Designing a minibinder for a Desulfobacter cyclic nucleotide-binding protein

The target is a cyclic nucleotide-binding protein from Desulfobacter, or possibly one domain of it.

Target sequence: MDSSAACLSKSIIFSGLDARDVEALVPLFSRWVVVPGDVLAQAGHSAQFFFLLEEGTLLVAMEEGRAVVFNRPGDFAGLSMVSLNGTNTATITVLEKGAVWVVSCRDILDLTSHDTQVADTIMNGWQQFFAEKAPFCSNPA

Starting binder sequence: EIEEIKKRFKKLAKKEGPEMKKELIDLAFDLLRAKRKYRNKIKEAEGDEEKIKELEEEYGEGIEEAEEMLQELLKGSGMPFLNIFFNN

Predicted complex (target, then binder):
Amino acid sequence: MDSSAACLSKSIIFSGLDARDVEALVPLFSRWVVVPGDVLAQAGHSAQFFFLLEEGTLLVAMEEGRAVVFNRPGDFAGLSMVSLNGTNTATITVLEKGAVWVVSCRDILDLTSHDTQVADTIMNGWQQFFAEKAPFCSNPA
Amino acid sequence: EIEEIKKRFKKLAKKEGPEMKKELIDLAFDLLRAKRKYRNKIKEAEGDEEKIKELEEEYGEGIEEAEEMLQELLKGSGMPFLNIFFNN
């Protein structure tokens, strides 16, 4: 069983933190066991949580028939899927059983609002994630 | 600093494609960092109304203008996800 610390360290967003800083984030994350068919987020509903994949497979179904599969430990779902009105732009469902680490959107945003090295490191990881991995950012046809 | 960010947003509005998306992401995060720095300066000046007024004039107005430019670009770009950092 992986702890949230090990899973956090695998994420492009959090991997820049040293072990002590990672341990400080652990209390923000709660582990959910997931089974196929679970709906973790629904498009059009209020965006409340981000999800860090420990094990299993998530299907992220976006509008206009686009879909992405997350199946690598450390994949972080939700950040690129919030609309202008704070609602989910995608539906996240579980395809294969496993576990996710769940953090509130509010806690993550609060964490990055501080003038600290931890906040800087996380923000740099987010910037890198969006620049390199934002396959969800497509121009309208 | 903030004036340079605004200049970059204006130049970016004339671009399209992958180059625009990457630059927009970089610029949005530069604005986020500038906004956080401004808020910390205001917090440090708590109780000094003259300093707060000076900071608002020096930084606050420019940040608001830059945020409006960002919002316009986000509406046209298909990248509304960055908005969570600015509208909460």
């Amino acid at each position: 069983m992986d702890s949230s610390a090990a899973c956090l360290s695998k994420s492009i967003i959090f991997s820049g933190l040293d072990a002590r800083d990672v341990e400080a984030l652990v209390p923000l994350f709660s582990r959910w066991v997931v089974v196929p068919g679970d709906v973790l987020a629904q498009a059009g509903h209020s965006a409340q949580f981000f999800f860090l994949l420990e094990e299993g497979t998530l299907l992220v179904a976006m509008e206009e028939g686009r879909a992405v599969v997350f199946n690598r430990p450390g994949d972080f779902a939700g950040l690129s899927m919030v609309s202008l009105n704070g609602t989910n732009t995608a539906t996240i469902t579980v395809l294969e059983k496993g576990a996710v680490w769940v953090v509130s959107c509010r806690d993550i945003l609060d964490l990055t609002s501080h003038d600290t090295q931890v906040a800087d490191t996380i923000m740099n990881g987010w910037q890198q994630f969006f620049a390199e991995k934002a396959p969800f950012c497509s121009n309208p046809a | 600093e903030i004036e340079e960010i605004k200049k970059r947003f204006k130049k970016l509005a004339k671009k399209e494609g992958p180059e625009m998306k990457k630059e927009l992401i970089d610029l949005a995060f530069d604005l986020l960092r500038a906004k956080r720095k401004y808020r910390n300066k205001i917090k440090e000046a708590e109780g000094d109304e003259e300093k707060i007024k000076e900071l608002e004039e020096e930084y606050g107005e420019g940040i608001e203008e830059a945020e409006e430019m960002l919002q316009e670009l986000l509406k046209g770009s298909g990248m509304p996800f960055l908005n969570i950092f600015f509208n909460n």

Nothing here has been measured: all structures and effects on binding are a model's predictions.

1. The edit N83Q, in the binder's fourth helix, leaves predicted binding about the same. N83 rests against target L84, whereas the longer glutamine only grazes target T89. The pose shifts and binder I84 loses contact with target L109, apparently at little cost. The starting design remains the parent sequence.

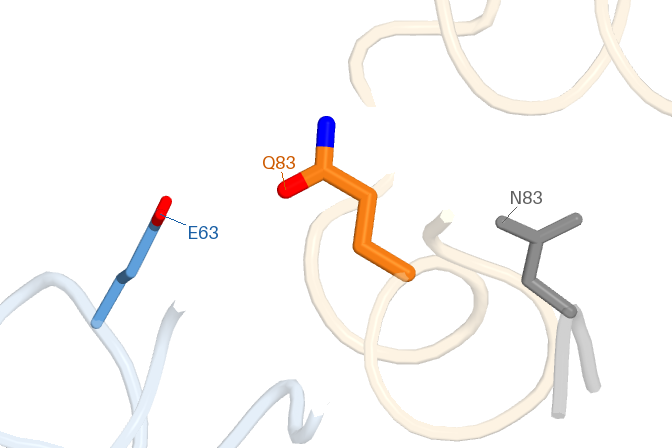
N83Q near target E63, with the old binder laid onto the new pose, the old side chain in gray, the new in orange and target residues in blue. Each close-up shows one of several predicted models, with close polar atoms joined by dashes; the text follows the consensus of the predictions, so the two can differ.

2. With P80E, also in the fourth helix, the variant ranks better and becomes the parent sequence. Glutamate lies against target L84 just as proline does, and binder L74 now reaches that leucine too. No salt bridge appears, so the gain may come from replacing a rigid ring with a side chain that lets this segment settle against the target loop.

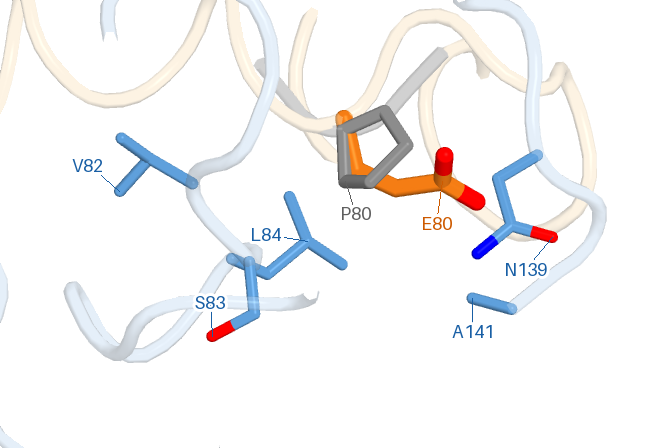
P80E with target V82, S83, L84, N139 and A141.

3. R36V, in the second helix, reduces predicted binding and is dropped. R36 lies along target S113 and H114, hydrogen-bonds to the H114 backbone and forms a salt bridge with target D120. Valine, with no polar side-chain group, keeps only the S113 contact. The pose shifts, separating binder F29 from target M123 and binder L74 and E80 from target L84. New contacts, including a salt bridge from binder K37 to target D115, do not appear to compensate.

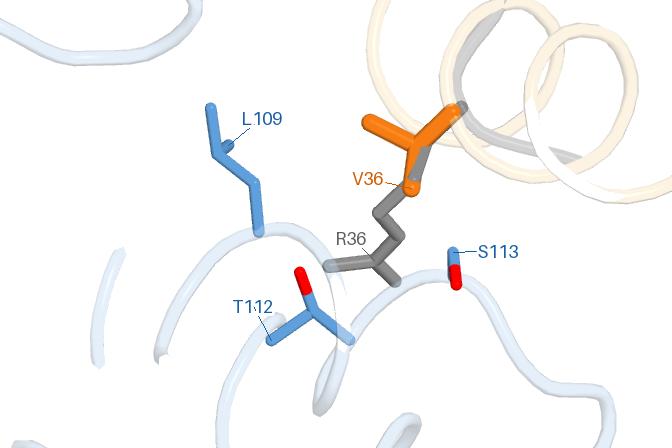
R36V with target L109, T112 and S113, the old binder laid onto the new pose.

4. The R33L variant is far less likely to bind, by the model, and is discarded. From the second helix, R33 hydrogen-bonds to target N124 and Q127. A leucine side chain can make neither bond, and the model can no longer place the binder reliably.

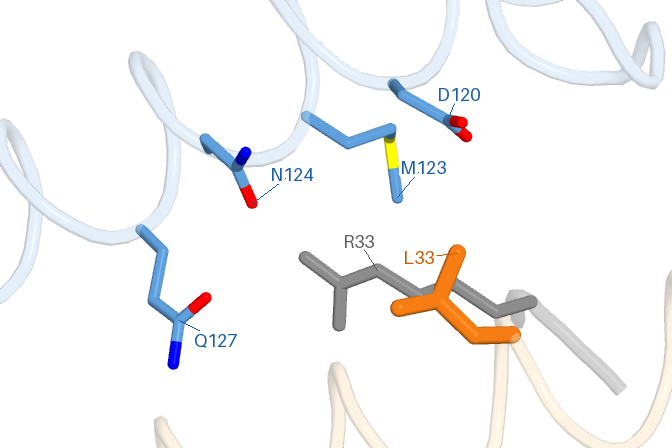
R33L with target D120, M123, N124 and Q127.

5. R33E also ranks far worse and leaves the binder's placement uncertain, so R33 stays. Glutamate is polar, but it is shorter than arginine, cannot donate hydrogen bonds when ionized and would bring negative charge near target D120. Taken with the leucine result, this suggests that the site needs arginine's reach and donor groups, and perhaps its positive charge.

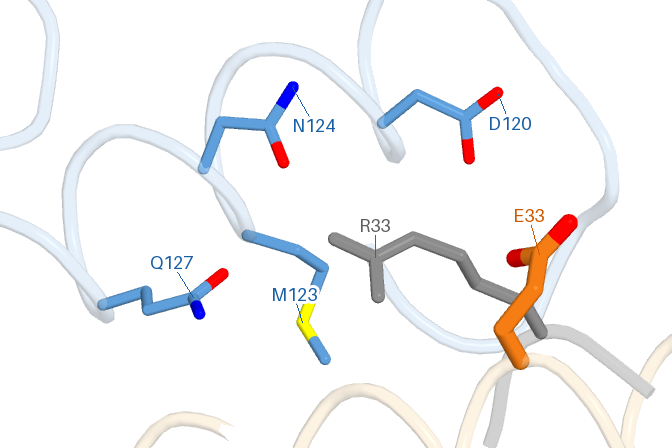
R33E with target D120, M123, N124 and Q127.

6. Predicted binding improves with R36N, which is carried forward. Asparagine gives up the salt bridge to target D120 but hydrogen-bonds to the target backbone at both T112 and H114, fitting against S113, H114 and D115. Binder R33 takes over the pairing with D120, and binder K21 gains contact with target S138. Since valine ranks worse here, smaller size alone is unlikely to be the benefit: a compact side chain that still bonds to the loop backbone seems to be what counts.

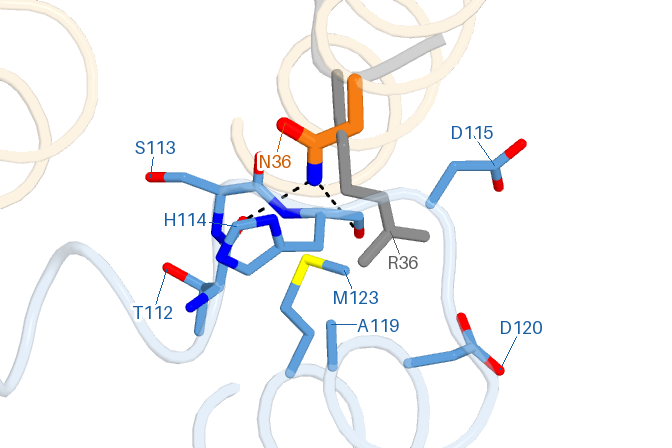
R36N with target T112, S113, H114, D115, A119, D120 and M123.

7. S77T, in the loop before the fourth helix, makes no appreciable difference to the ranking and is not kept. Neither serine nor threonine touches the target consistently. Binder K21 loses target S138, binder L74 loses target L84, and binder N83 loses a hydrogen bond to the L84 backbone, which suggests that these contacts contribute little.

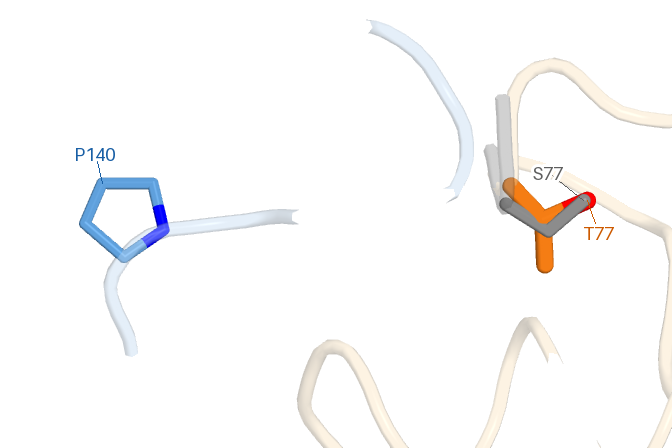
S77T with target P140.

8. E80Y makes the binder less likely to bind, by the model, and the parent sequence stands. Where glutamate rests on target L84, tyrosine only brushes target V82. Binder L74 and N83 also lose their hold on L84. An aromatic ring might seem a natural partner for leucine, but it is probably too bulky to sit where glutamate does.

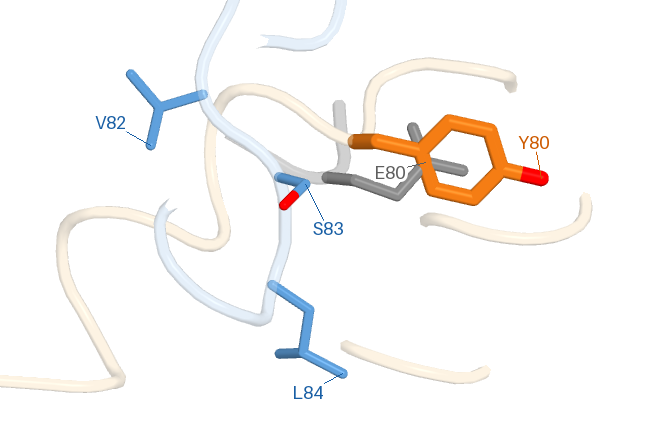
E80Y with target V82, S83 and L84.

9. The E80D variant ranks about level with the parent sequence, and E80 is retained. Aspartate preserves the contact with target L84, although the same minor contacts lapse as with S77T. Both acidic residues thus appear to suit this position, and tyrosine's poorer result more likely reflects its own fit than the contacts lost nearby.

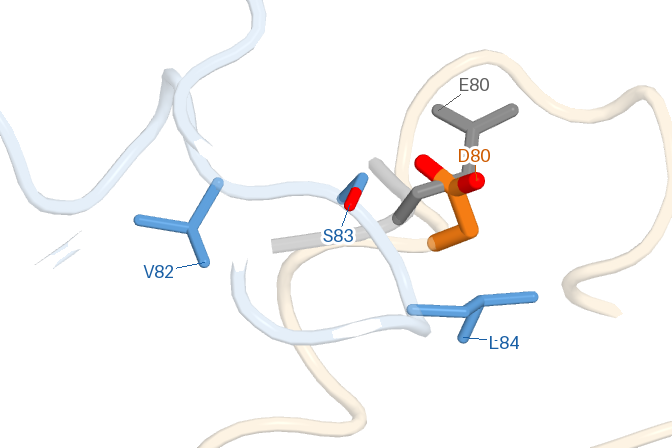
E80D with target V82, S83 and L84.

10. I25Y, in the second helix, sharply reduces predicted binding and is set aside. I25 fits against target Q127 and F130. Tyrosine keeps both, adds target W126 and hydrogen-bonds to its backbone. However, the pose shifts: binder K22 moves onto target F130 and A131, while binder F29 loses F130, and binder K21 and L74 lose their contacts. The larger ring probably gains its own contacts by displacing a more valuable aromatic pairing.

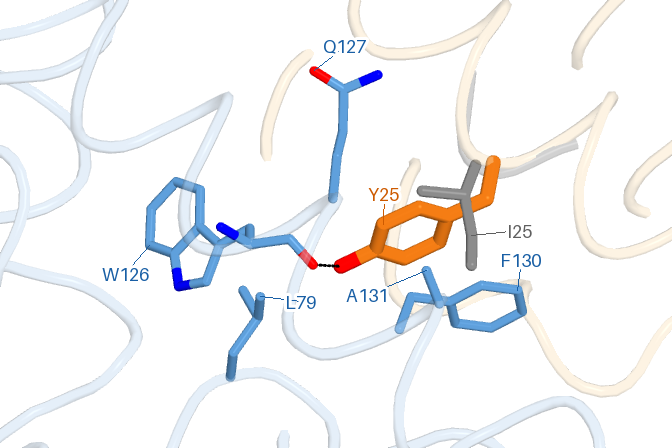
I25Y with target L79, W126, Q127, F130 and A131.

11. With M79Q, in the loop before the fourth helix, the design ranks far worse, so methionine stays. M79 only skims target C137 and S138, while glutamine finds no lasting partner and the binder adopts a different pose. Such light contacts do not explain so large a loss. The nonpolar methionine may help organize the binder's own loop.

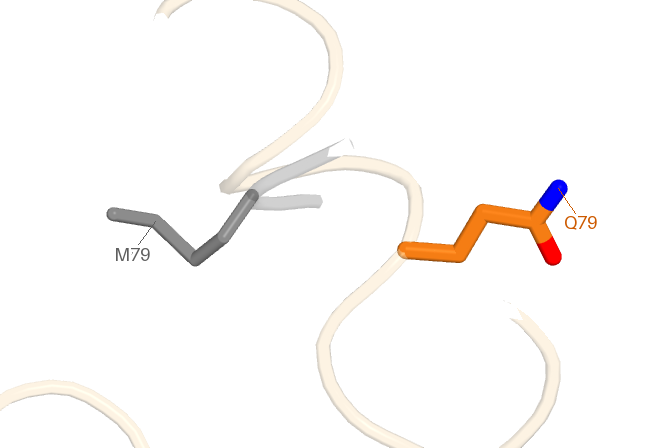
M79Q with the old binder laid onto the new pose and no target residue close enough to draw.

12. The model rates K35R, in the second helix, as more likely to bind, and this variant becomes the parent sequence. Neither lysine nor arginine makes lasting contact with the target, and the only change at the interface is that binder L74 leaves target L84. The contacts do not account for the gain, which may arise within the binder.

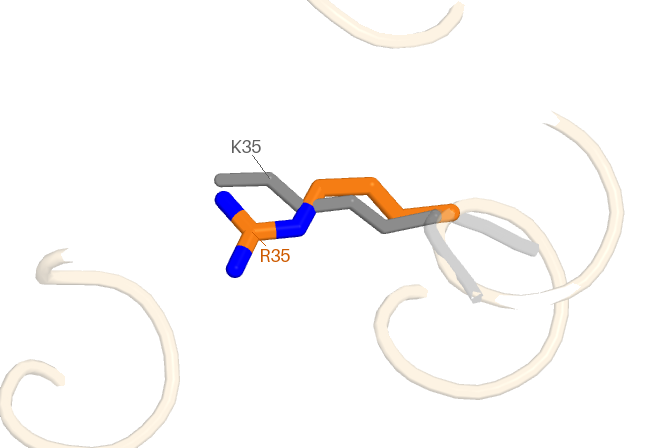
K35R, with no target residue close enough to draw.

13. F81D, in the fourth helix, lowers predicted binding and is not adopted. F81 lies against target S80 and F130. Aspartate still touches both and adds target V82, but a small charged group is presumably a poor replacement for a ring beside F130. Binder F85 also loses target L79, and binder K37 loses target D115.

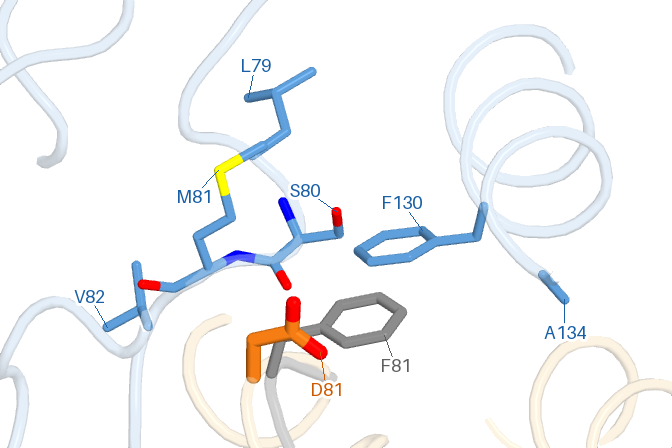
F81D with target L79, S80, M81, V82, F130 and A134.

14. Predicted binding is essentially unchanged by N83I, and the parent sequence keeps N83. Isoleucine leans on target L84 as asparagine does. With glutamine also neutral, this fourth-helix position appears to accept polar and nonpolar side chains alike.

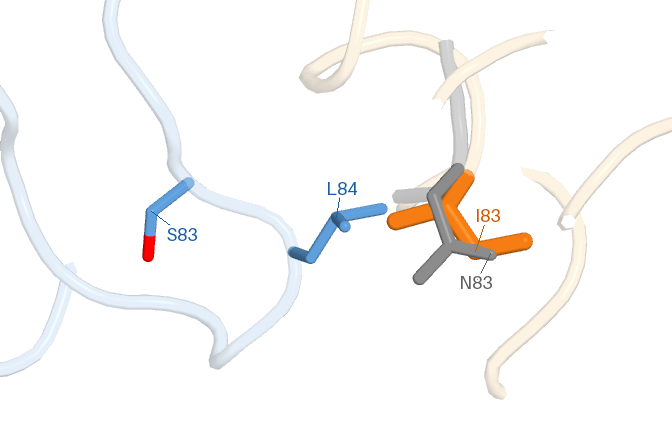
N83I with target S83 and L84.

15. The F29Y variant ranks far worse and is rejected. F29, in the second helix, nestles among target M123, W126, Q127 and F130, whereas with tyrosine the model finds no dependable arrangement of the complex. The edit adds only a hydroxyl, which suggests that this snug, largely nonpolar site offers it neither room nor a hydrogen-bond partner.

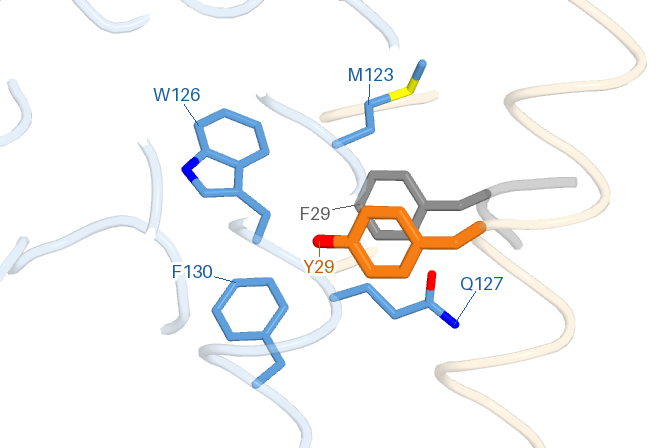
F29Y with target M123, W126, Q127 and F130.

16. K7R, in the first helix, has no clear effect on predicted binding and is not carried forward. Both side chains are positively charged, and neither engages the target persistently.

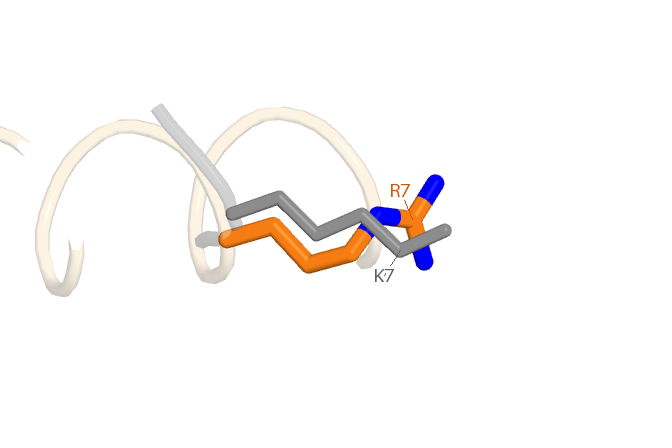
K7R, with no target residue close enough to draw.

The best design combines P80E, R36N and K35R. It ranks far better than the starting design, and the model is confident of its interface.

Final binder sequence: EIEEIKKRFKKLAKKEGPEMKKELIDLAFDLLRARNKYRNKIKEAEGDEEKIKELEEEYGEGIEEAEEMLQELLKGSGMEFLNIFFNN

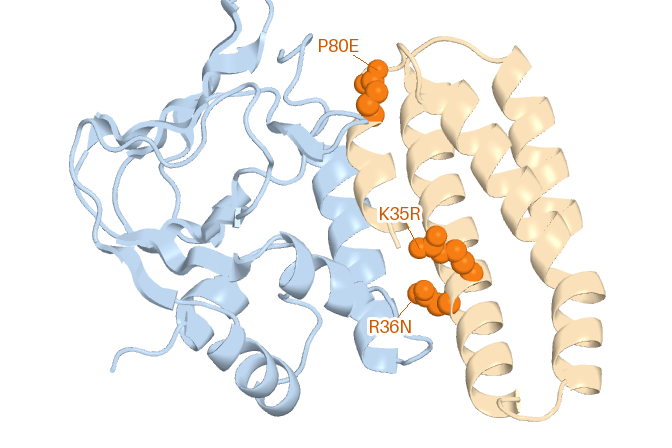
The final complex, with the target in pale blue, the binder in pale orange and the side chains that differ from the start as orange spheres.

The predictions favor a binder that covers the nonpolar surface around target M123, W126 and F130 with closely fitting side chains: phenylalanine at binder positions 29 and 81, and a compact isoleucine at 25. Binder L32, L82, I84 and F85 extend this cover, the last two reaching target L79 and L109, though none is tested by an edit.

On the polar side, the model prefers arginine at binder position 33, where it joins target D120, N124 and Q127, and asparagine at 36, where it bonds to the target backbone at T112 and H114. An acidic residue at binder position 80 suits the spot beside target L84, while position 83 is tolerant. Methionine at 79 and arginine at 35 are also favored, for reasons the contacts leave open.

The predictions argue against tyrosine at binder positions 25, 29 and 80, aspartate at 81, glutamine at 79, leucine or glutamate at 33, and valine at 36. Extra contacts are no reason to prefer a side chain if they come at the expense of the fit around target F130.